# Designing a nanobody against a Minwuia thioesterase

The target is a thioesterase from Minwuia, and the sequence shown may be just one domain of it. The site is a mostly helical surface, and the binder is a 121-residue nanobody. Every structure and outcome described here is computed, not measured.

Target sequence: MVRAEQCDHFGHMNVQFYDAALSDAFLHMLSLIGLGPAVVKQRRLGLAAVSMELKFRRELRPGDLYMVETGFLEVTERQVHTAHRMTRLTDGVLALNAHSLGFPFDLEARKRTIMPDDILAAARTFVAPKEAFGL

Starting nanobody: QVQLVESGGGLVQAGGSLRLSCAASGFTFSWIIAHWYRQAPGKEREWVAAIANRGVGEHYADSVKGRFTISRDNAKNTVYLQMNSLKPEDTAVYYCNVLGEDLFGEPEYYWGQGTQVTVSA

Predicted starting complex, target first:
């Protein structure tokens, strides 16, 4: 739910809170593919971001309910192309879509690495065409 | 409490078949991804196969492609691993690992205790 303190002086959701909502969805997705916080610590493996593009389609206002859908456009052993779709729940309108590029990162060696096969297999089950995210 | 119980292991001759089952009890929430892993004595645990509720579906390690098939029966809350054309190299304890959401939306791993598969020459 969008709260008033999350909005700018025009009464619309601030850009920084869109980023926060997407970051929460991304952390949830990491858990879904086997890279939850405990596993990140245990395996010393994370996904490092390179870039993100956001496209604002409709404003969100105080009291609006929204849902974020997250998945992948493409996953390889060296790169992940993540996508997000934010939908206003009352009428199903697309509020925002986004996509980002990242790579598997060895937290101990502090360098790029190869995605383990189990994580890669899990991630591939969430691959969808760009149209699923309104892109 | 959630429990995963593997079954279907045993002794089989090379070239034979076995079907492993991983039955979940104590919950009915949807699982996100189910995996099979195996561990032979003195070796690191090895990923074997995965199945998910959406997307592409099924994935396999190169060493088992064409011989093993992962599947699930949502009505029985069970995941299966059909193992055909078994080789002595497939001898291991096989573990079921399920990633699912708890009541508060936090994903959690659940592990079975394992079932022994022994393939004789």

Numbering runs sequentially along each chain, not by an antibody scheme, and all mutations are in the binder. At the start, the binder's CDR3 meets target H28, L32 and G34. Its CDR1, CDR2 and framework cover the target stretch from D117 to F126, where binder Y37 forms a hydrogen bond with target D118.

## Trial 1

Q: Binder I33, in CDR1, rests against target A122 and F126. What does I33V do?

A: The calculation disfavors it, and no reliable binding pose emerges. Valine is one carbon shorter, so it may fall short of this hydrophobic patch.

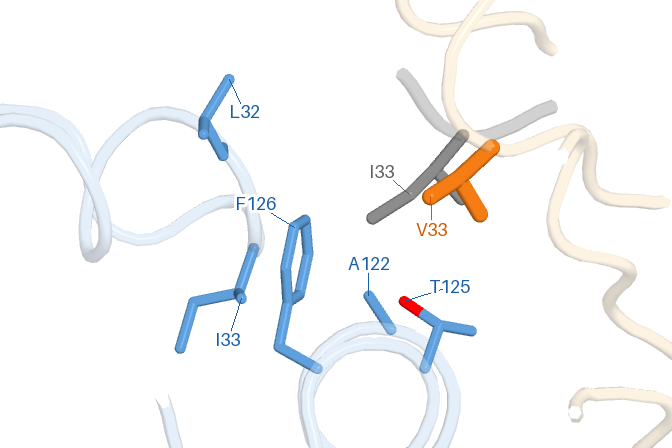
I33V is shown near target L32, I33, A122, T125 and F126, with the old side chain gray, the new one orange and target residues blue. Here and below, any dashes link polar atoms that lie close in one sampled model; the description keeps to bonds found in a majority of the models.

## Trial 2

Q: Binder A50, in CDR2, only grazes target A121. How does A50P fare?

A: It is disfavored, and its placement on the target is uncertain. Proline is bulkier and lacks a backbone NH, so it may disturb a spot suited to alanine.

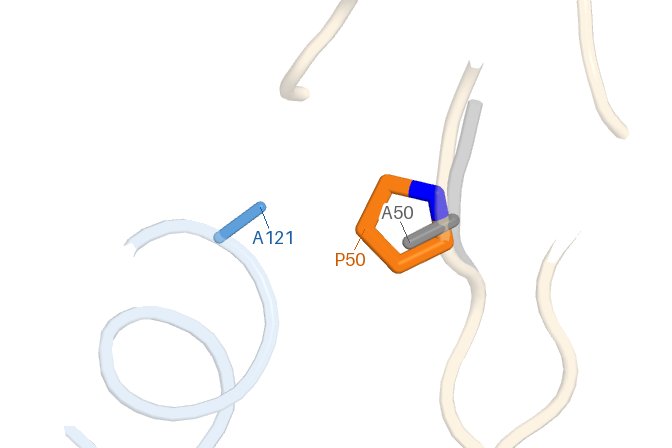
A50P is shown with target A121.

## Trial 3

Q: Binder Y109, in CDR3, lies against target G34. What follows from Y109F?

A: The calculation disfavors the mutation and cannot dock the variant with confidence. Only a hydroxyl is removed, which suggests that this group matters, although the starting contacts do not show why.

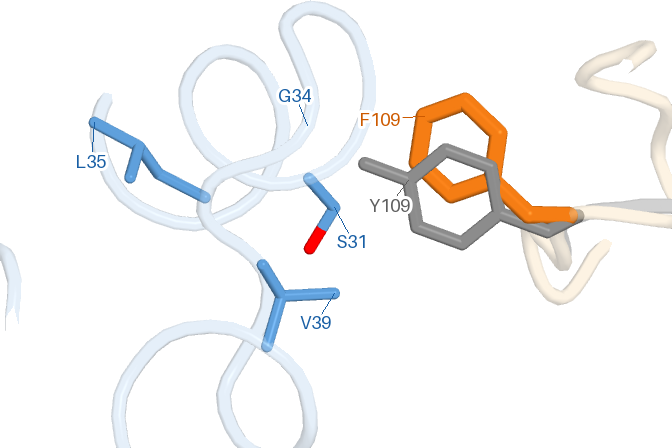
Y109F is shown with target S31, G34, L35 and V39.

## Trial 4

Q: Binder L99, in CDR3, makes a hydrophobic contact with target L32. What happens with L99N?

A: It is strongly favored and becomes the best design so far. N99 forms a hydrogen bond with the backbone of target L32. Binder I33 also reaches target I33, while binder Y109 leaves target G34. Target L32 lies near the end of a helix, where backbone groups often lack partners, so a small amide may suit it better than leucine does.

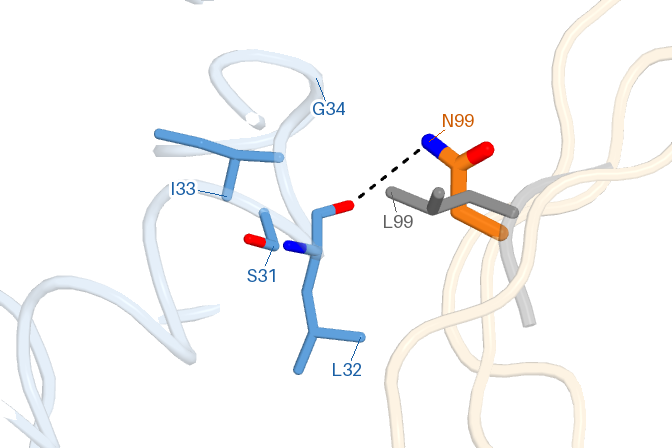
L99N is shown with target S31, L32, I33 and G34.

## Trial 5

Q: Binder I32, in CDR1, touches target L32, and binder N99 bonds to that residue's backbone. What is the effect of I32P/N99I?

A: The pair is strongly disfavored. P32 makes no lasting contact, and I99 touches target L32 without the hydrogen bond. Binder I33 loses target I33, and binder Y109 returns to target G34. This resembles a reversal of trial 4, but the proline could be equally responsible.

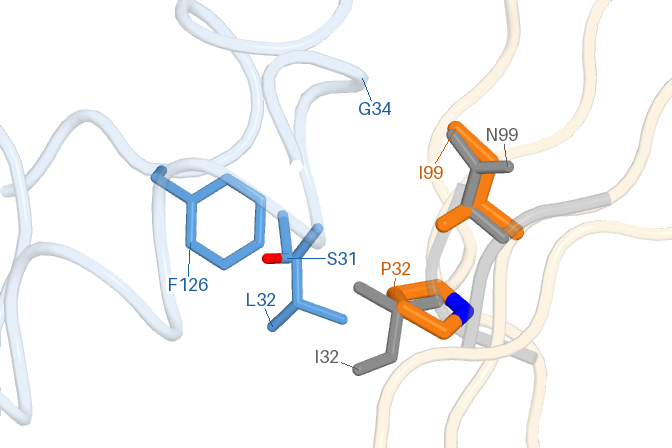
N99I and I32P are shown with target S31, L32, G34 and F126.

## Trial 6

Q: Binder G57, in CDR2, brushes target T125. How does the calculation respond to G57S?

A: It favors the mutation, which joins L99N in the best design so far. S57 settles against target T125. A small side chain probably fills a little space there, and it may also steady the loop.

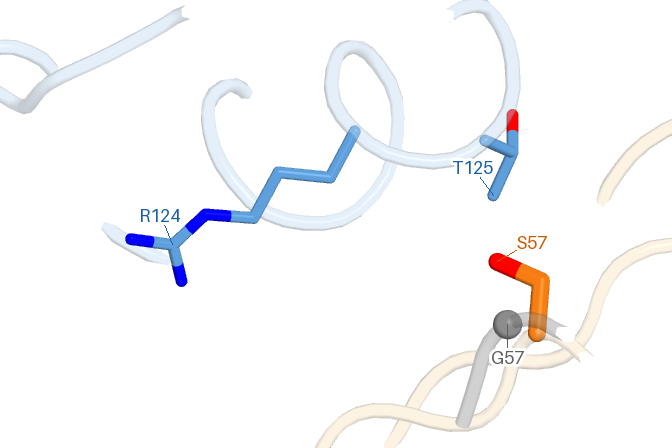
G57S is shown with target R124 and T125.

## Trial 7

Q: Binder H59, in CDR2, contacts target A121 and R124, while binder P107, in CDR3, contacts target H28 and S31. What does H59I/P107Q do?

A: The calculation strongly disfavors it and finds no dependable pose. Losing histidine's flat ring or proline's rigidity could each hurt, and their effects cannot be separated here.

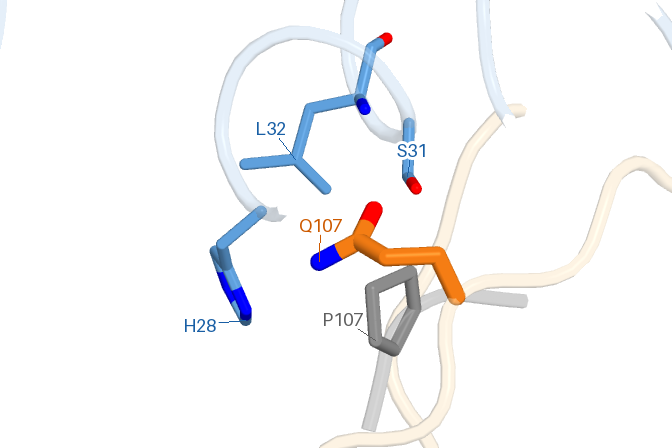
P107Q is shown near target H28, S31 and L32, with the variant laid onto the earlier design's pose.

## Trial 8

Q: Binder A50 still makes only glancing contact with target A121. What comes of A50Y?

A: It is strongly disfavored, with no convincing placement. Together with A50P, this suggests there is little room beyond a methyl group. A light contact need not mean an empty pocket.

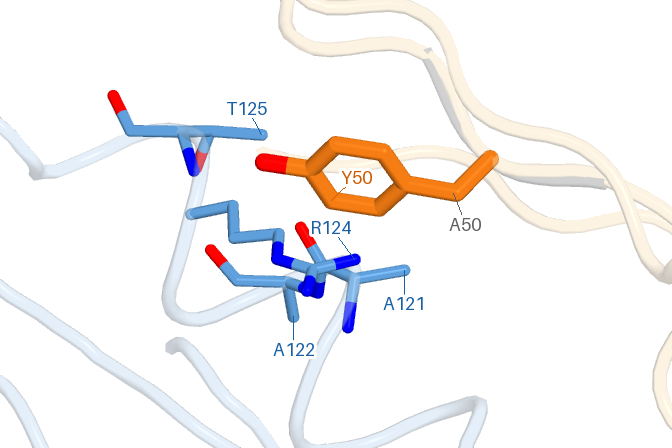
A50Y is shown near target A121, A122, R124 and T125, with the variant laid onto the earlier design's pose.

## Trial 9

Q: Binder A52, in CDR2, sits against target T125. Binder E101, in CDR3, touches target H28 and hydrogen-bonds to it. How does A52G/E101L fare?

A: The combination is disfavored. G52 hardly reaches target T125, and L101 gives up target H28 for a faint contact with target L32. Binder N99 regains its backbone bond to target L32, absent from the best design so far, and binder Y109 meets target S31 and bonds to its backbone. These gains apparently do not offset the losses.

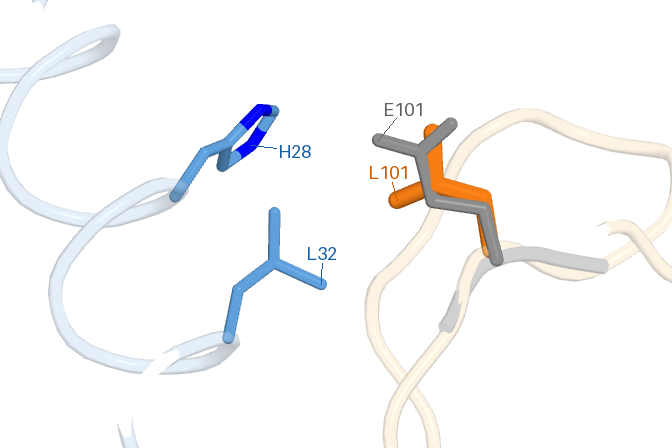
E101L is shown with target H28 and L32.

## Trial 10

Q: Binder I32 leans on target L32, while binder E108, in CDR3, has no stable target contact. What happens with I32R/E108D?

A: The calculation favors the pair, and both are carried into the best design so far. R32 keeps the contact with target L32, plausibly through the nonpolar part of its side chain, and D108 still has no steady partner. Binder N99 and E101 now also nestle against target L32. That closer fit may explain the gain, but neither mutation can be credited alone.

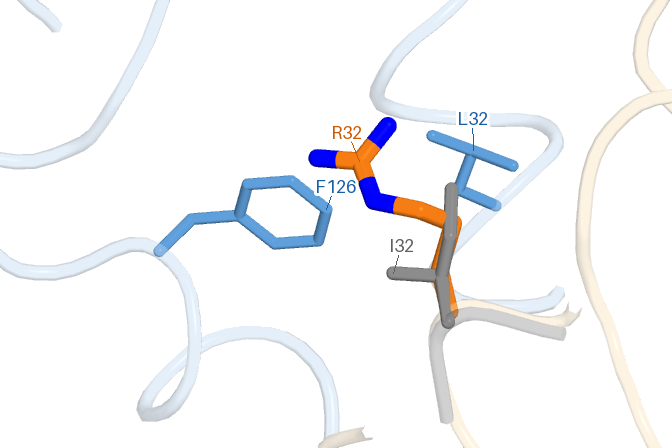
I32R is shown with target L32 and F126.

## Trial 11

Q: Binder E101 now touches target H28 and L32 and retains its hydrogen bond to H28. What does E101L do by itself?

A: It is strongly disfavored, and the pose becomes uncertain. Leucine cannot accept a hydrogen bond from histidine, so this trial and trial 9 both point to the value of that polar contact.

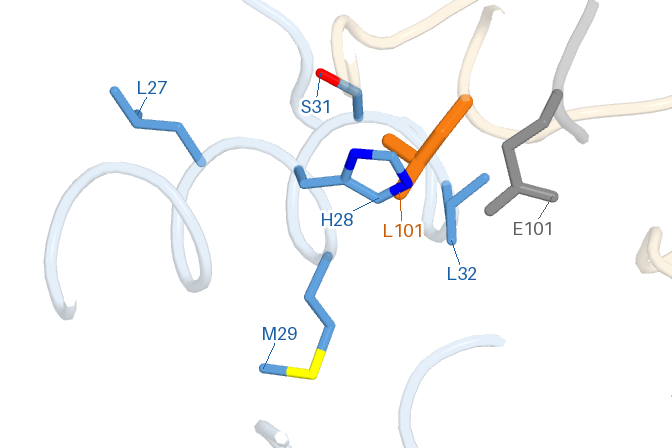
E101L is shown near target L27, H28, M29, S31 and L32, with the variant laid onto the earlier design's pose.

## Trial 12

Q: Binder Y109 now rests on target V39. What is the result of Y109Q?

A: The calculation strongly disfavors it and yields no trustworthy pose. Glutamine offers polarity without a ring, whereas phenylalanine offered a ring without polarity. The position seems to need both.

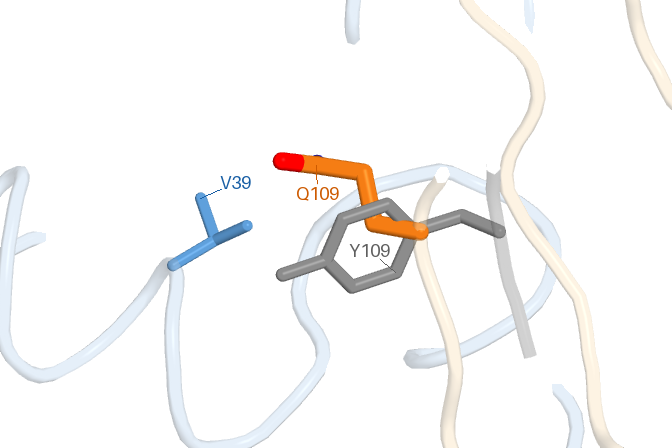
Y109Q is shown with target V39.

## Trial 13

Q: The methyl group of binder A52 meets target T125. How does A52G fare alone?

A: It is strongly disfavored, and the variant cannot be placed reliably. Glycine removes the methyl and makes the backbone more flexible, and either change could loosen CDR2 on the helix.

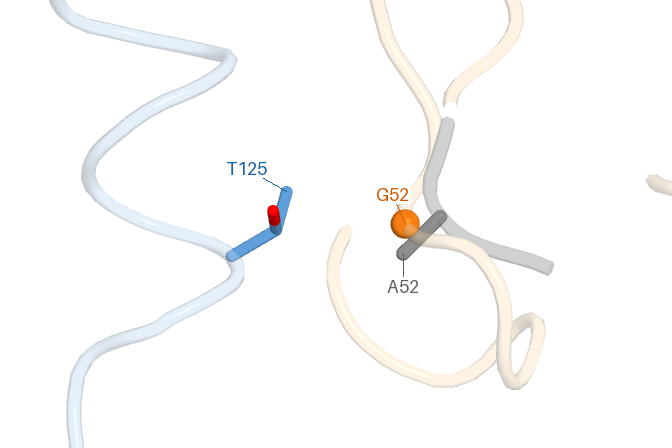
A52G is shown with target T125.

## Trial 14

Q: Binder A52 contacts target T125, and binder G100, in CDR3, skims target L32. What follows from A52G/G100Q?

A: The calculation strongly disfavors the pair, again without a credible pose. A52G alone has that effect, so this shows only that G100Q does not rescue it.

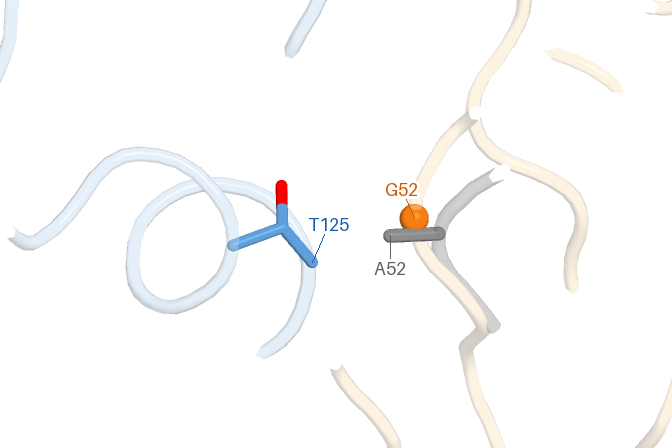
A52G is shown beside target T125.

## Trial 15

Q: Binder E106, in CDR3, makes no consistent contact with the target. What does E106D do?

A: It is strongly disfavored, and no clear pose is found. The contacts do not explain this, though the shorter side chain might alter the loop's shape.

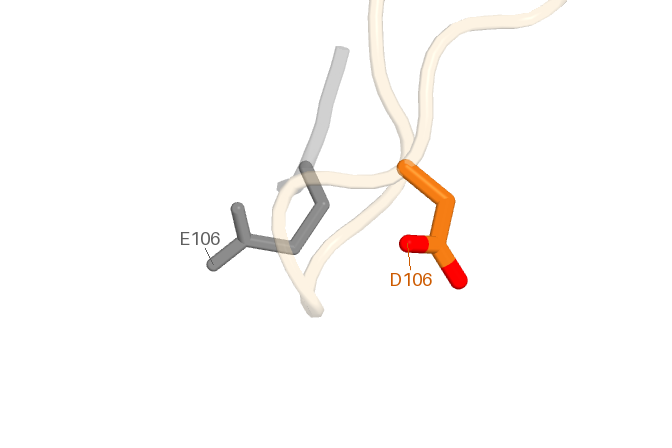
E106D is shown with the variant laid onto the earlier design's pose and no target residue close enough to draw.

## Trial 16

Q: Binder G100 only just reaches target L32. What happens with G100Q alone?

A: The calculation strongly disfavors it. Q100 finds no steady partner, binder I33 loses target I33 and F126, and binder N99 trades its snug contact with target L32 for a backbone hydrogen bond. Binder P107 gains target L32, and binder Y109 bonds to the backbone of target S31. Glycine may permit a loop shape that keeps the hydrophobic contacts seated.

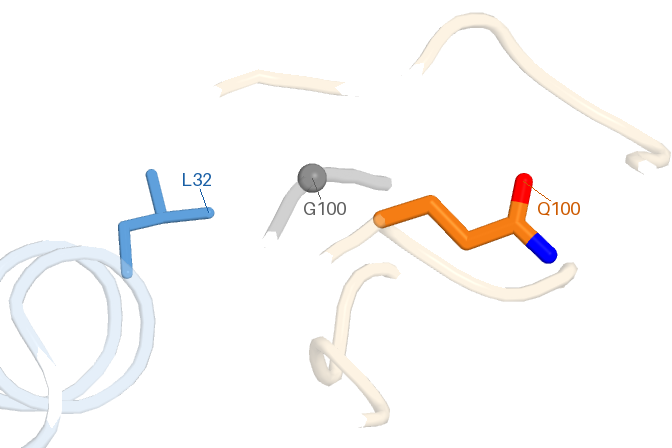
G100Q is shown with target L32.

## Trial 17

Q: In the best design so far, binder S57 touches target T125 only lightly. How does S57T fare?

A: It is strongly disfavored, with no secure placement. Since serine improves on glycine, the position may welcome a small side chain but not threonine's extra branch.

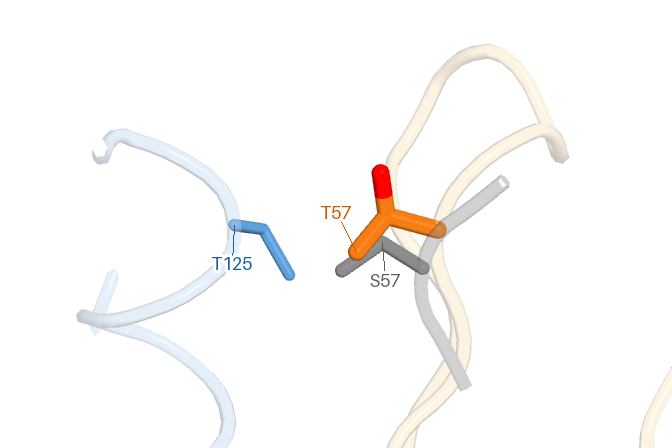
S57T is shown with target T125.

## The final design

The overall best is the design from trial 10, carrying I32R/G57S/L99N/E108D. The calculation strongly favors it over the start, although its predicted interface is only moderately confident.

Final nanobody: QVQLVESGGGLVQAGGSLRLSCAASGFTFSWRIAHWYRQAPGKEREWVAAIANRGVSEHYADSVKGRFTISRDNAKNTVYLQMNSLKPEDTAVYYCNVNGEDLFGEPDYYWGQGTQVTVSA

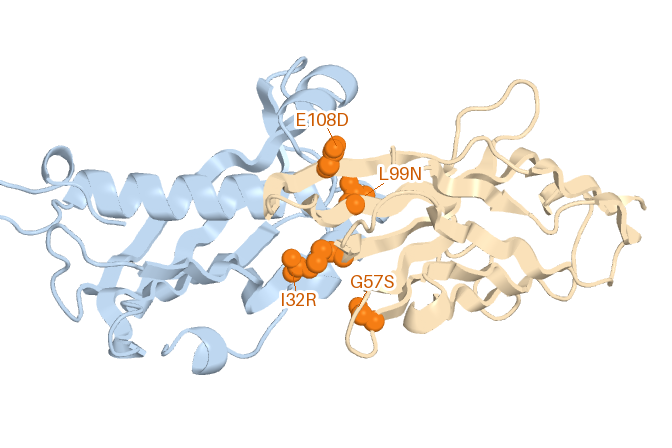
The final complex is shown with the target pale blue, the binder pale orange and the side chains that differ from the start as orange spheres.

## What this target wants from a binder

Around target H28 to V39, the predictions favor mixed polar and nonpolar contacts. Binder E101 supplies a hydrogen bond to target H28, and tyrosine at binder position 109 rests on target V39. Asparagine is preferred to leucine at binder position 99, beside target L32, although its backbone bond is not retained in the final model. Binder R32, favored together with D108, also meets target L32.

Along target D117 to F126, the predictions favor a full-length isoleucine at binder position 33 and small side chains in CDR2: A50, A52 and S57. Binder H35, Y37 and W47 surround target D118 in the model but are never varied. Binder H59 and P107 also contribute contacts and are tested only together.

The predictions argue against adding bulk at binder positions 50, 57 or 100, trimming I33, A52 or E106, making E101 hydrophobic, or removing the ring or hydroxyl of Y109. Extra hydrogen bonds are not enough to improve a design when established contacts are lost.